The surface covered by this nanobody spans helices, strands and loops of a putative ester cyclase from Hansschlegelia, and mixes aromatic and aliphatic side chains with charged ones. All structures and binding outcomes here were computed, and none was measured.

Target sequence: MTRDELEALYRRYIACLNERRLDEAESFYWDELLYNGERMSRAEWRARAIEDSFAAMPDLQWSVEKLVIEEDFVAARLRDTATLTREWQGLRPTGRRAAFGENVFYRFRDGRIDEVWSIADVVALASPDPA

Starting nanobody: EVQLVESGGGLVQPGGSLRLSCAASGYTSSISRMGWYRQAPGKGREFVAAISYSGYTNYADSVKGRFTISRDNSKNTVYLQMNSLRAEDTAVYYCAAKFGFFGYIEYWGQGTQVTVSS

Co-folded model of the target and the binder:
């Protein structure tokens, strides 16, 4: 797959997420993947990583700020915006829209993702608790 | 705020068995991977076994075939069945749980002693 083809594929994937076309978004993955070193099914990734996030942050959006593509790898710097509306991942909601950075590496195999490394600065979604 | 509490450690003869448990409490809905590490006196902490939310397991070579990890997601509890115990299995066993998909947070228990001695 050429660099230009992989970039277009990745930007389409982000568009699917932003537009909540989740059946199409999951088709970018093999039926099994590694996510931050954890083996999981595509169905678990969709339910626990994506759908749960949208339930907690209905307005979650991703913007691609930087993209580096080498061979079968895509490295993306993303700007995420969201409003946390319920307790999620140990964070208490503020009700205010936040923006935060996310760094993600993807390994593609035959045009589909089979490994993801992700770090996102999600503490921006919650106010620091007063001591 | 997640707390991990290990139990089931103790003294056992070589060839014996122990079953370790680790219960997570607090905000547990985002716990994904759970696992066990161990640290023998004078040594570094080493990986023992891990299990994903969907049940995929991973084992250190030194324990394959002797140890079995399992979990009960309804109780947020992970178990380590240790069979055919050897002196080299003597260590403090720590439970670990990975929390969240978009951020990396890992919680650790305080540990439970396992001693294999004749």
């Amino acid at each position: 797959m050429t660099r230009d083809e992989l970039e277009a594929l990745y930007r389409r994937y982000i568009a699917c997420l932003n537009e909540r076309r989740l059946d199409e978004a999951e088709s970018f993955y093999w039926d099994e993947l590694l996510y931050n070193g954890e083996r999981m099914s595509r169905a678990e990734w969709r339910a626990r990583a994506i759908e749960d996030s949208f339930a907690a942050m209905p307005d979650l959006q991703w913007s691609v700020e930087k993209l580096v593509i080498e061979e079968d790898f895509v490295a993306a710097r993303l700007r995420d915006t969201a409003t946390l509306t319920r307790e999620w991942q140990g964070l208490r909601p503020t009700g205010r829209r936040a923006a935060f950075g996310e760094n993600v590496f993807y390994r593609f195999r035959d045009g589909r993702i089979d490994e993801v490394w992700s770090i996102a600065d999600v503490v921006a979604l919650a106010s620091p608790d007063p001591a | 705020e997640v707390q991990l509490v290990e139990s089931g450690g103790g003294l056992v003869q070589p060839g014996g068995s122990l079953r370790l448990s680790c219960a997570a409490s607090g905000y547990t809905s985002s716990i994904s991977r759970m696992g066990w590490y161990r640290q023998a006196p004078g040594k570094g902490r080493e990986f023992v076994a891990a299990i994903s939310y969907s049940g995929y397991t991973n084992y250190a070579d030194s324990v394959k075939g002797r140890f079995t990890i399992s979990r009960d997601n309804s109780k947020n509890t992970v178990y380590l069945q240790m069979n055919s115990l050897r002196a080299e299995d003597t260590a403090v066993y720590y439970c670990a749980a990975k929390f969240g998909f978009f951020g990396y947070i890992e919680y650790w228990g305080q540990g439970t002693q396992v001693t294999v001695s004749s």

Residues are numbered sequentially along each chain, without an antibody numbering scheme. Each mutant was made from, and compared with, the current lead, meaning the best design up to that point. The first lead was the starting nanobody, which could not be placed reliably on the target.

## Mutant 1: S54Y + Y56F

In binder CDR2, S54 became aromatic and Y56 lost its hydroxyl; neither had dependable contacts beforehand. Predicted binding was weaker. The placement stayed uncertain, so no contact explained the loss.

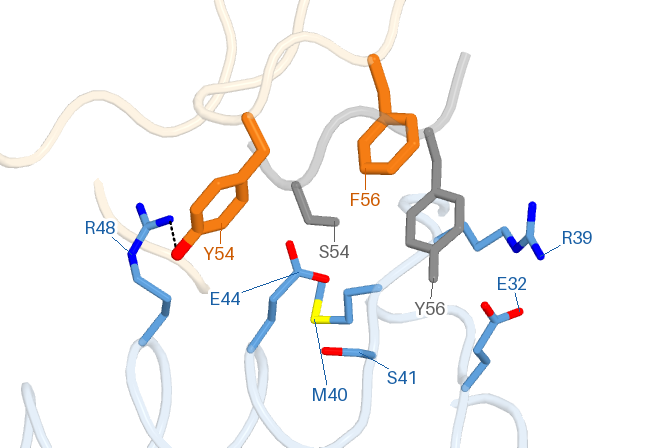
Y56F and S54Y near target R39, M40 and E44, with old side chains gray, new ones orange and target residues blue. These views use one predicted model apiece and draw its polar contacts as dashes; the discussion ignores those that don't recur across predictions.

## Mutant 2: R33F + S52G + F101Y

This mutant removed a CDR1 charge, trimmed a CDR2 serine and added a CDR3 hydroxyl, all at positions without known partners. Computed binding went down, and the model again gave no trustworthy arrangement to interpret.

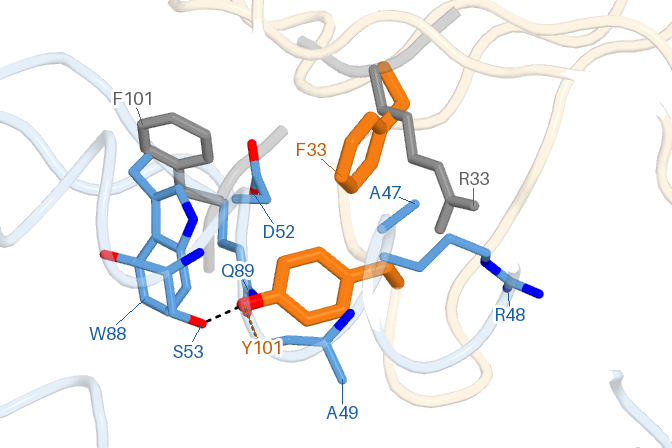
F101Y and R33F with target R48, D52 and W88, the old binder overlaid on the new pose.

## Mutant 3: S30G + Y53S + F99G

One side chain shrank in each CDR, none with an established contact. The set was predicted to be harmful. Losing two rings may have removed useful packing surface, but the pose was too doubtful to tell.

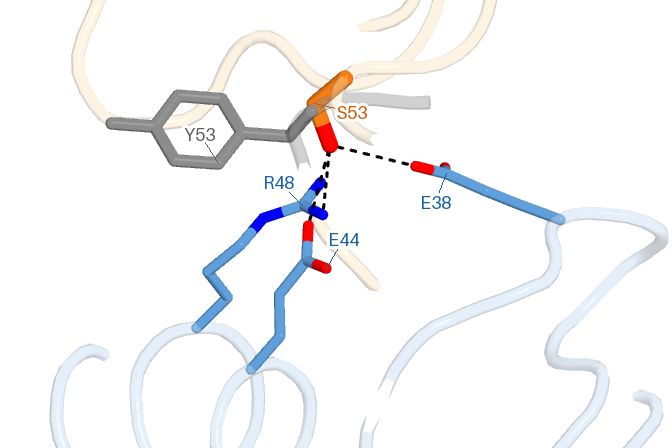
Y53S beside target E38, E44 and R48.

## Mutant 4: I31E + S32Y + F99H

Binder CDR1 received an acid and an aromatic ring, while F99 in CDR3 became a more polar ring. The old residues had no reliable partners. The result was a predicted loss, still without a settled pose.

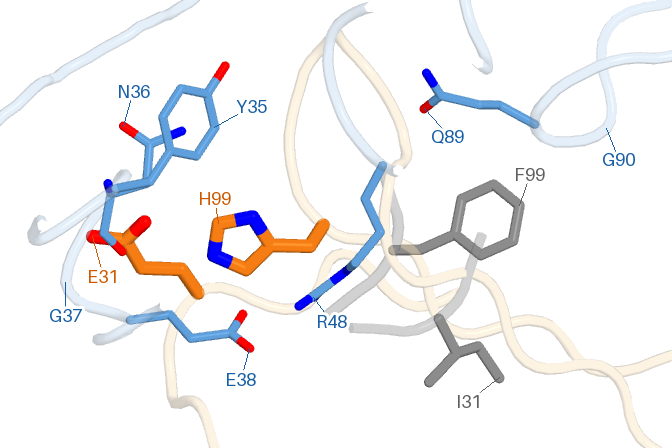
F99H and I31E with target Y35, E38, R48 and Q89.

## Mutant 5: Y56K + F99G

Two binder aromatics with undefined contacts were replaced, by lysine in CDR2 and glycine in CDR3. The pair was predicted to weaken binding. The nanobody remained unplaced, leaving the cause open.

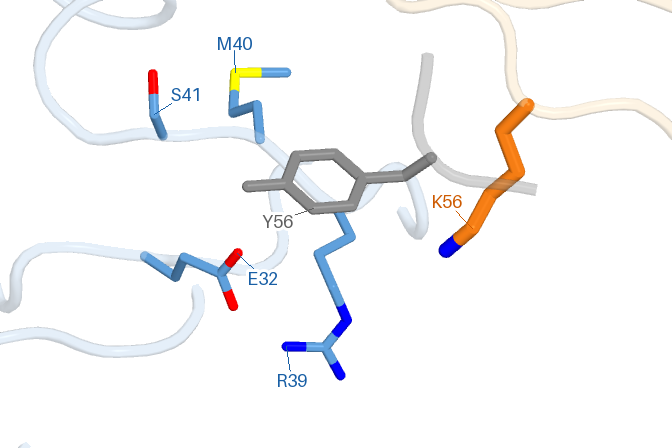
Y56K near target E32, R39 and M40.

## Mutant 6: S30G + Y53S + F99K

This repeated mutant 3 with lysine instead of glycine at binder position 99, again replacing residues with no assigned contacts. Computed binding was about unchanged, and the starting design remained the lead. Lysine seemed better tolerated than glycine, though neither pose was credible.

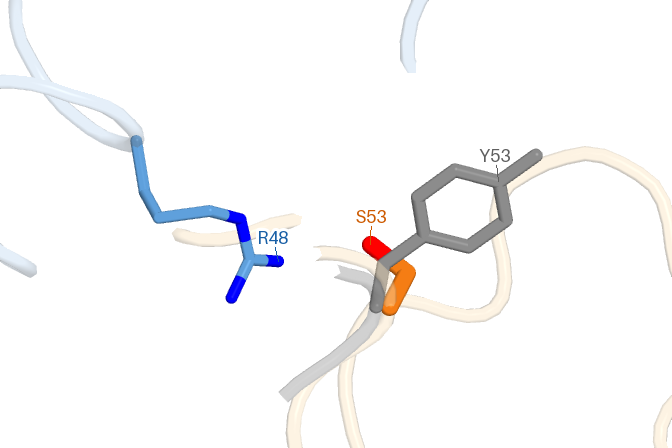
Y53S and target R48, the old binder overlaid on the new pose.

## Mutant 7: G100I

Binder G100 in CDR3, which had no side chain and no established contact, became a branched hydrophobe. This produced a large predicted gain, and the mutant became the current lead.

The nanobody now had a defined pose. I100 lay against target strand residues Y35 and E38, and its backbone hydrogen-bonded to target N36. Isoleucine probably both supplied missing nonpolar surface and restrained a flexible loop, helping neighboring binder F101 and F102 to settle against the target.

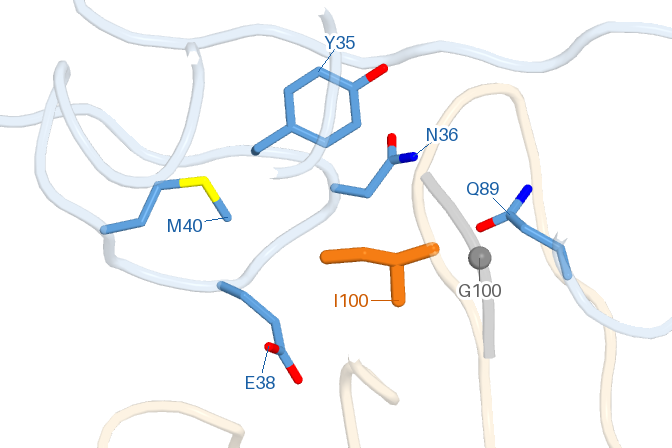
G100I with target Y35, N36 and E38.

## Mutant 8: F99Y + I100F + I105V

In the lead's CDR3, F99 touched target Q89, I100 held target Y35, N36 and E38, and I105 met target L91. Predicted binding was weaker with the three substitutions.

The pose shifted. Binder Y99 reached target Q89 and G90, but V105 had no steady partner. Binder F100 kept target Y35 and moved to M40 and A49, while binder F101 lost target M40 and R48. The larger ring may have displaced its neighbor, although no substitution was isolated.

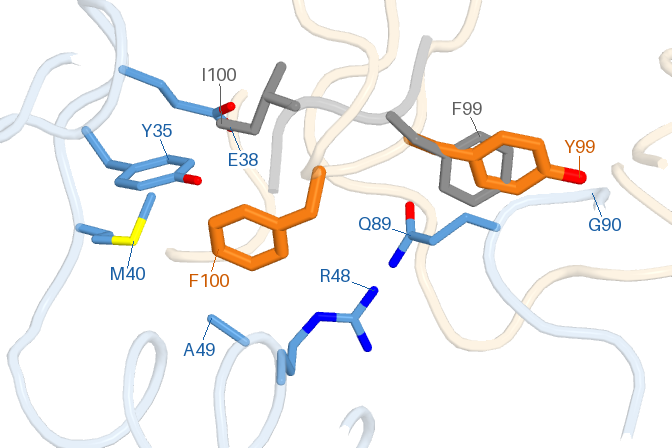
I100F and F99Y with target Y35, M40, A49 and Q89.

## Mutant 9: R33H + Y107N

Binder R33 in CDR1 only grazed target E38. Binder Y107 in CDR3 rested on target G90 and hydrogen-bonded to the backbone of Q89 and G90. Computed binding went down.

Binder H33 gained a hydrogen bond to target E38, but N107 made no lasting contact, and the shifted pose lost the bond between binder I100 and target N36. Asparagine was probably too short to replace tyrosine's hold on the target loop.

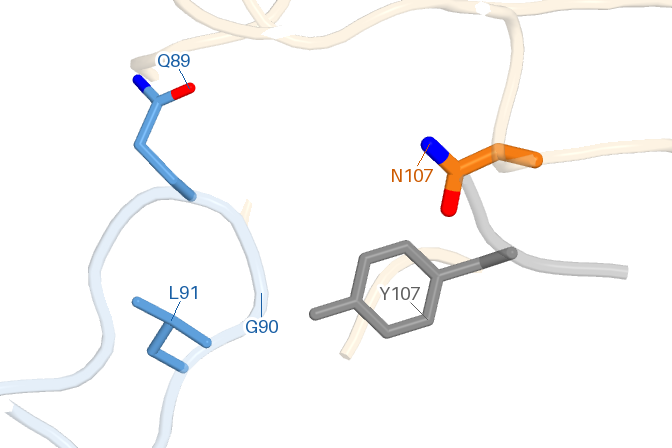
Y107N beside target Q89, G90 and L91.

## Mutant 10: Y27K + S32R + F102Y

In binder CDR1, Y27 lay along target E87, W88 and Q89, and S32 hydrogen-bonded to target R48. Binder F102 in CDR3 nestled among target S53, L60, W62, W88, E102 and A120. The combination was predicted to be harmful.

Binder K27 merely brushed target E87. Binder R32 formed a salt bridge with target E44 but brought its positive charge near R48. Binder Y102 hydrogen-bonded to the target A49 backbone yet lost side-chain contact with S53, L60, W62 and A120, suggesting that the hydroxyl fitted this largely nonpolar pocket poorly. Any of the three could have contributed.

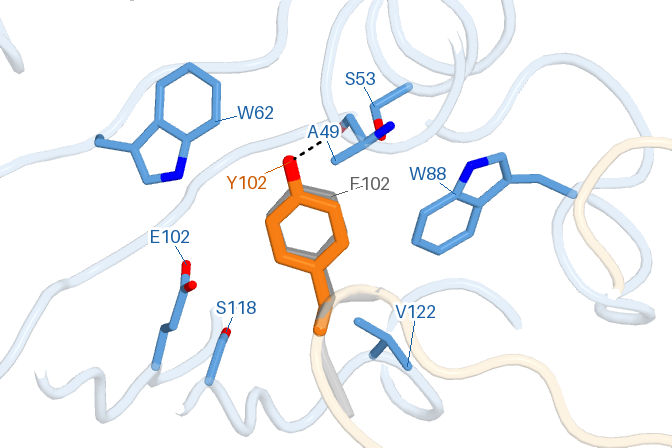
F102Y among target A49, S53, W62, W88 and E102.

## Mutant 11: F99R

Binder F99, whose ring leaned on target Q89, became a long, positively charged residue. The outcome was a predicted loss.

Binder R99 kept that contact and added a hydrogen bond to the Q89 backbone. However, the pose moved, and binder I100 lost target N36 and E38. The extra bond apparently did not compensate for unseating the neighboring residue.

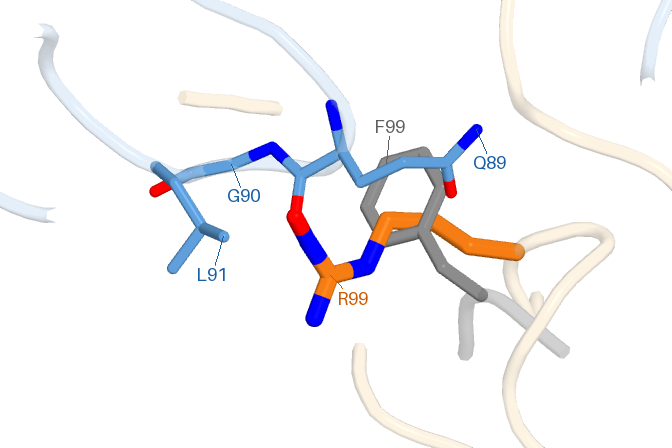
F99R with target Q89, G90 and L91.

## Mutant 12: I100M + F102I

Binder I100, against target Y35 and E38, became unbranched, and binder F102, in the pocket lined by target W62 and W88, became aliphatic. Together they were predicted to weaken binding.

In a shifted pose, binder M100 contacted target Y35, M40, R48 and A49, and binder F101 lost M40, as it had beside F100. Binder I102 touched only target Q89 and V122. Hydrophobicity alone seemed insufficient; shape probably mattered at one or both positions.

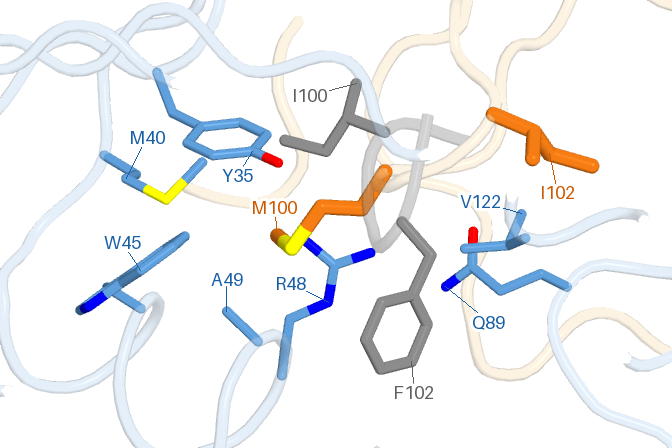
F102I and I100M with target Y35, M40, Q89 and V122, the old binder overlaid on the new pose.

## Mutant 13: Y27F + S54E

Binder Y27, lying along target E87 to Q89, lost its hydroxyl. Binder S54, only faintly in contact with target R39 and E44, became acidic. Predicted binding was stronger, and this mutant became the current lead.

Binder F27 moved onto target G90, and binder T28 gained contact with target R86 and hydrogen bonds to E87. Binder E54 hydrogen-bonded to target S41, though close to the like-charged E44. A better fit of CDR1 along the target loop may have outweighed lost hydrogen bonds to target R48 and Y35, but the two substitutions were not tested separately.

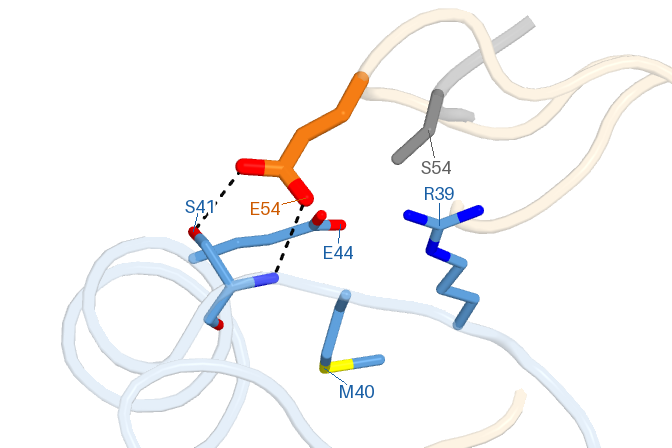
S54E with target R39, S41 and E44.

## Mutant 14: I31T + F101Y

Binder I31 in CDR1 skimmed target R48, while binder F101 sat against target Y35, M40, R48 and A49. Making both more polar brought a predicted loss.

Binder T31 met target D52. Binder Y101 hydrogen-bonded to target E44 but left Y35. CDR1 also lost contacts with target G90, R86 and D52, so the new polar interactions may have come at the expense of the wider fit.

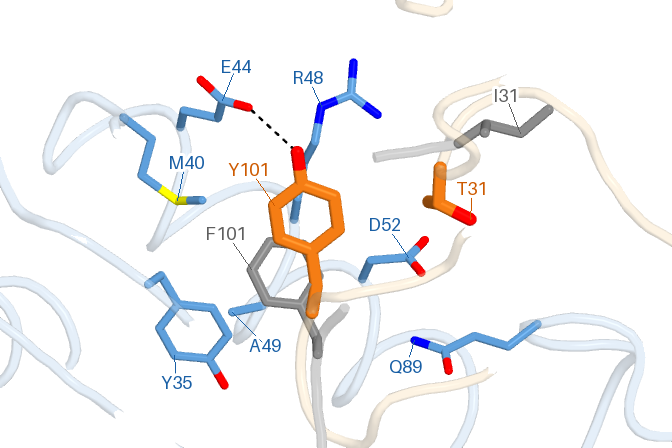
F101Y and I31T with target Y35, E44, R48 and D52.

## Mutant 15: E54G + Y56R + G103T

In binder CDR2, E54 bonded to target S41 near E44, and Y56 touched target R39 and hydrogen-bonded to E32. Binder G103 in CDR3 paired its backbone with target S118. Computed binding went up, and all three substitutions were kept.

Binder G54 had no stable contact, R56 still lay against target R39, and T103 touched target V122. Binder F102 gained target L60 and backbone bonds to Y35 and S118. Better seating of CDR3 or relief of repulsion from target E44 could explain the gain, but neither was isolated.

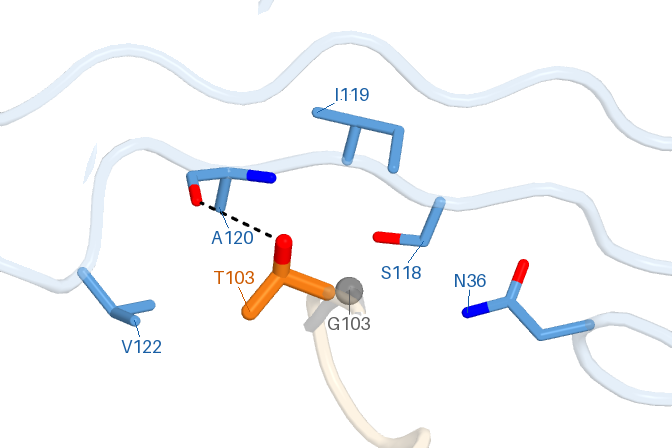
G103T with target S118, I119, A120 and V122.

## Overall best design

Mutant 15 was the best design, carrying Y27F + S54G + Y56R + G100I + G103T. Its predicted binding was far stronger than the start's, and its interface was modelled with confidence.

Final nanobody: EVQLVESGGGLVQPGGSLRLSCAASGFTSSISRMGWYRQAPGKGREFVAAISYGGRTNYADSVKGRFTISRDNSKNTVYLQMNSLRAEDTAVYYCAAKFIFFTYIEYWGQGTQVTVSS

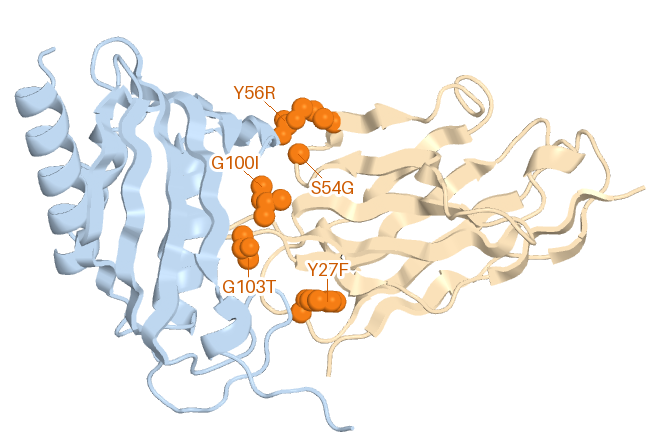
The whole final complex, with the target pale blue, the binder pale orange and side chains that differ from the start as orange spheres.

## What this target wants from a binder

The predictions favored an interface carried by hydrophobic CDR3 residues. Isoleucine at binder position 100, against target Y35 and E38, was the only gain traced to a single substitution. Phenylalanine suited binder position 101, against target M40, R48 and A49, and position 102, in the pocket of target L60, W62 and W88, with backbone bonds to target S118 through A120.

Binder F99, I105 and Y107 covered target loop Q89 to L91. In CDR1, F27 joined them, while small polar T28, S29 and S30 hydrogen-bonded to target E87, D52 and R48. Binder R33 formed a salt bridge with target E38, and CDR2 tolerated glycine at 54.

The predictions disfavored glycine at binder position 100 and arginine at 99. On evidence from combined substitutions only, they also disfavored phenylalanine or methionine at 100, tyrosine at 101 or 102, isoleucine at 102, and shorter side chains at 105 or 107. Extra hydrogen bonds generally did not pay in these models when the CDR3 packing was disturbed.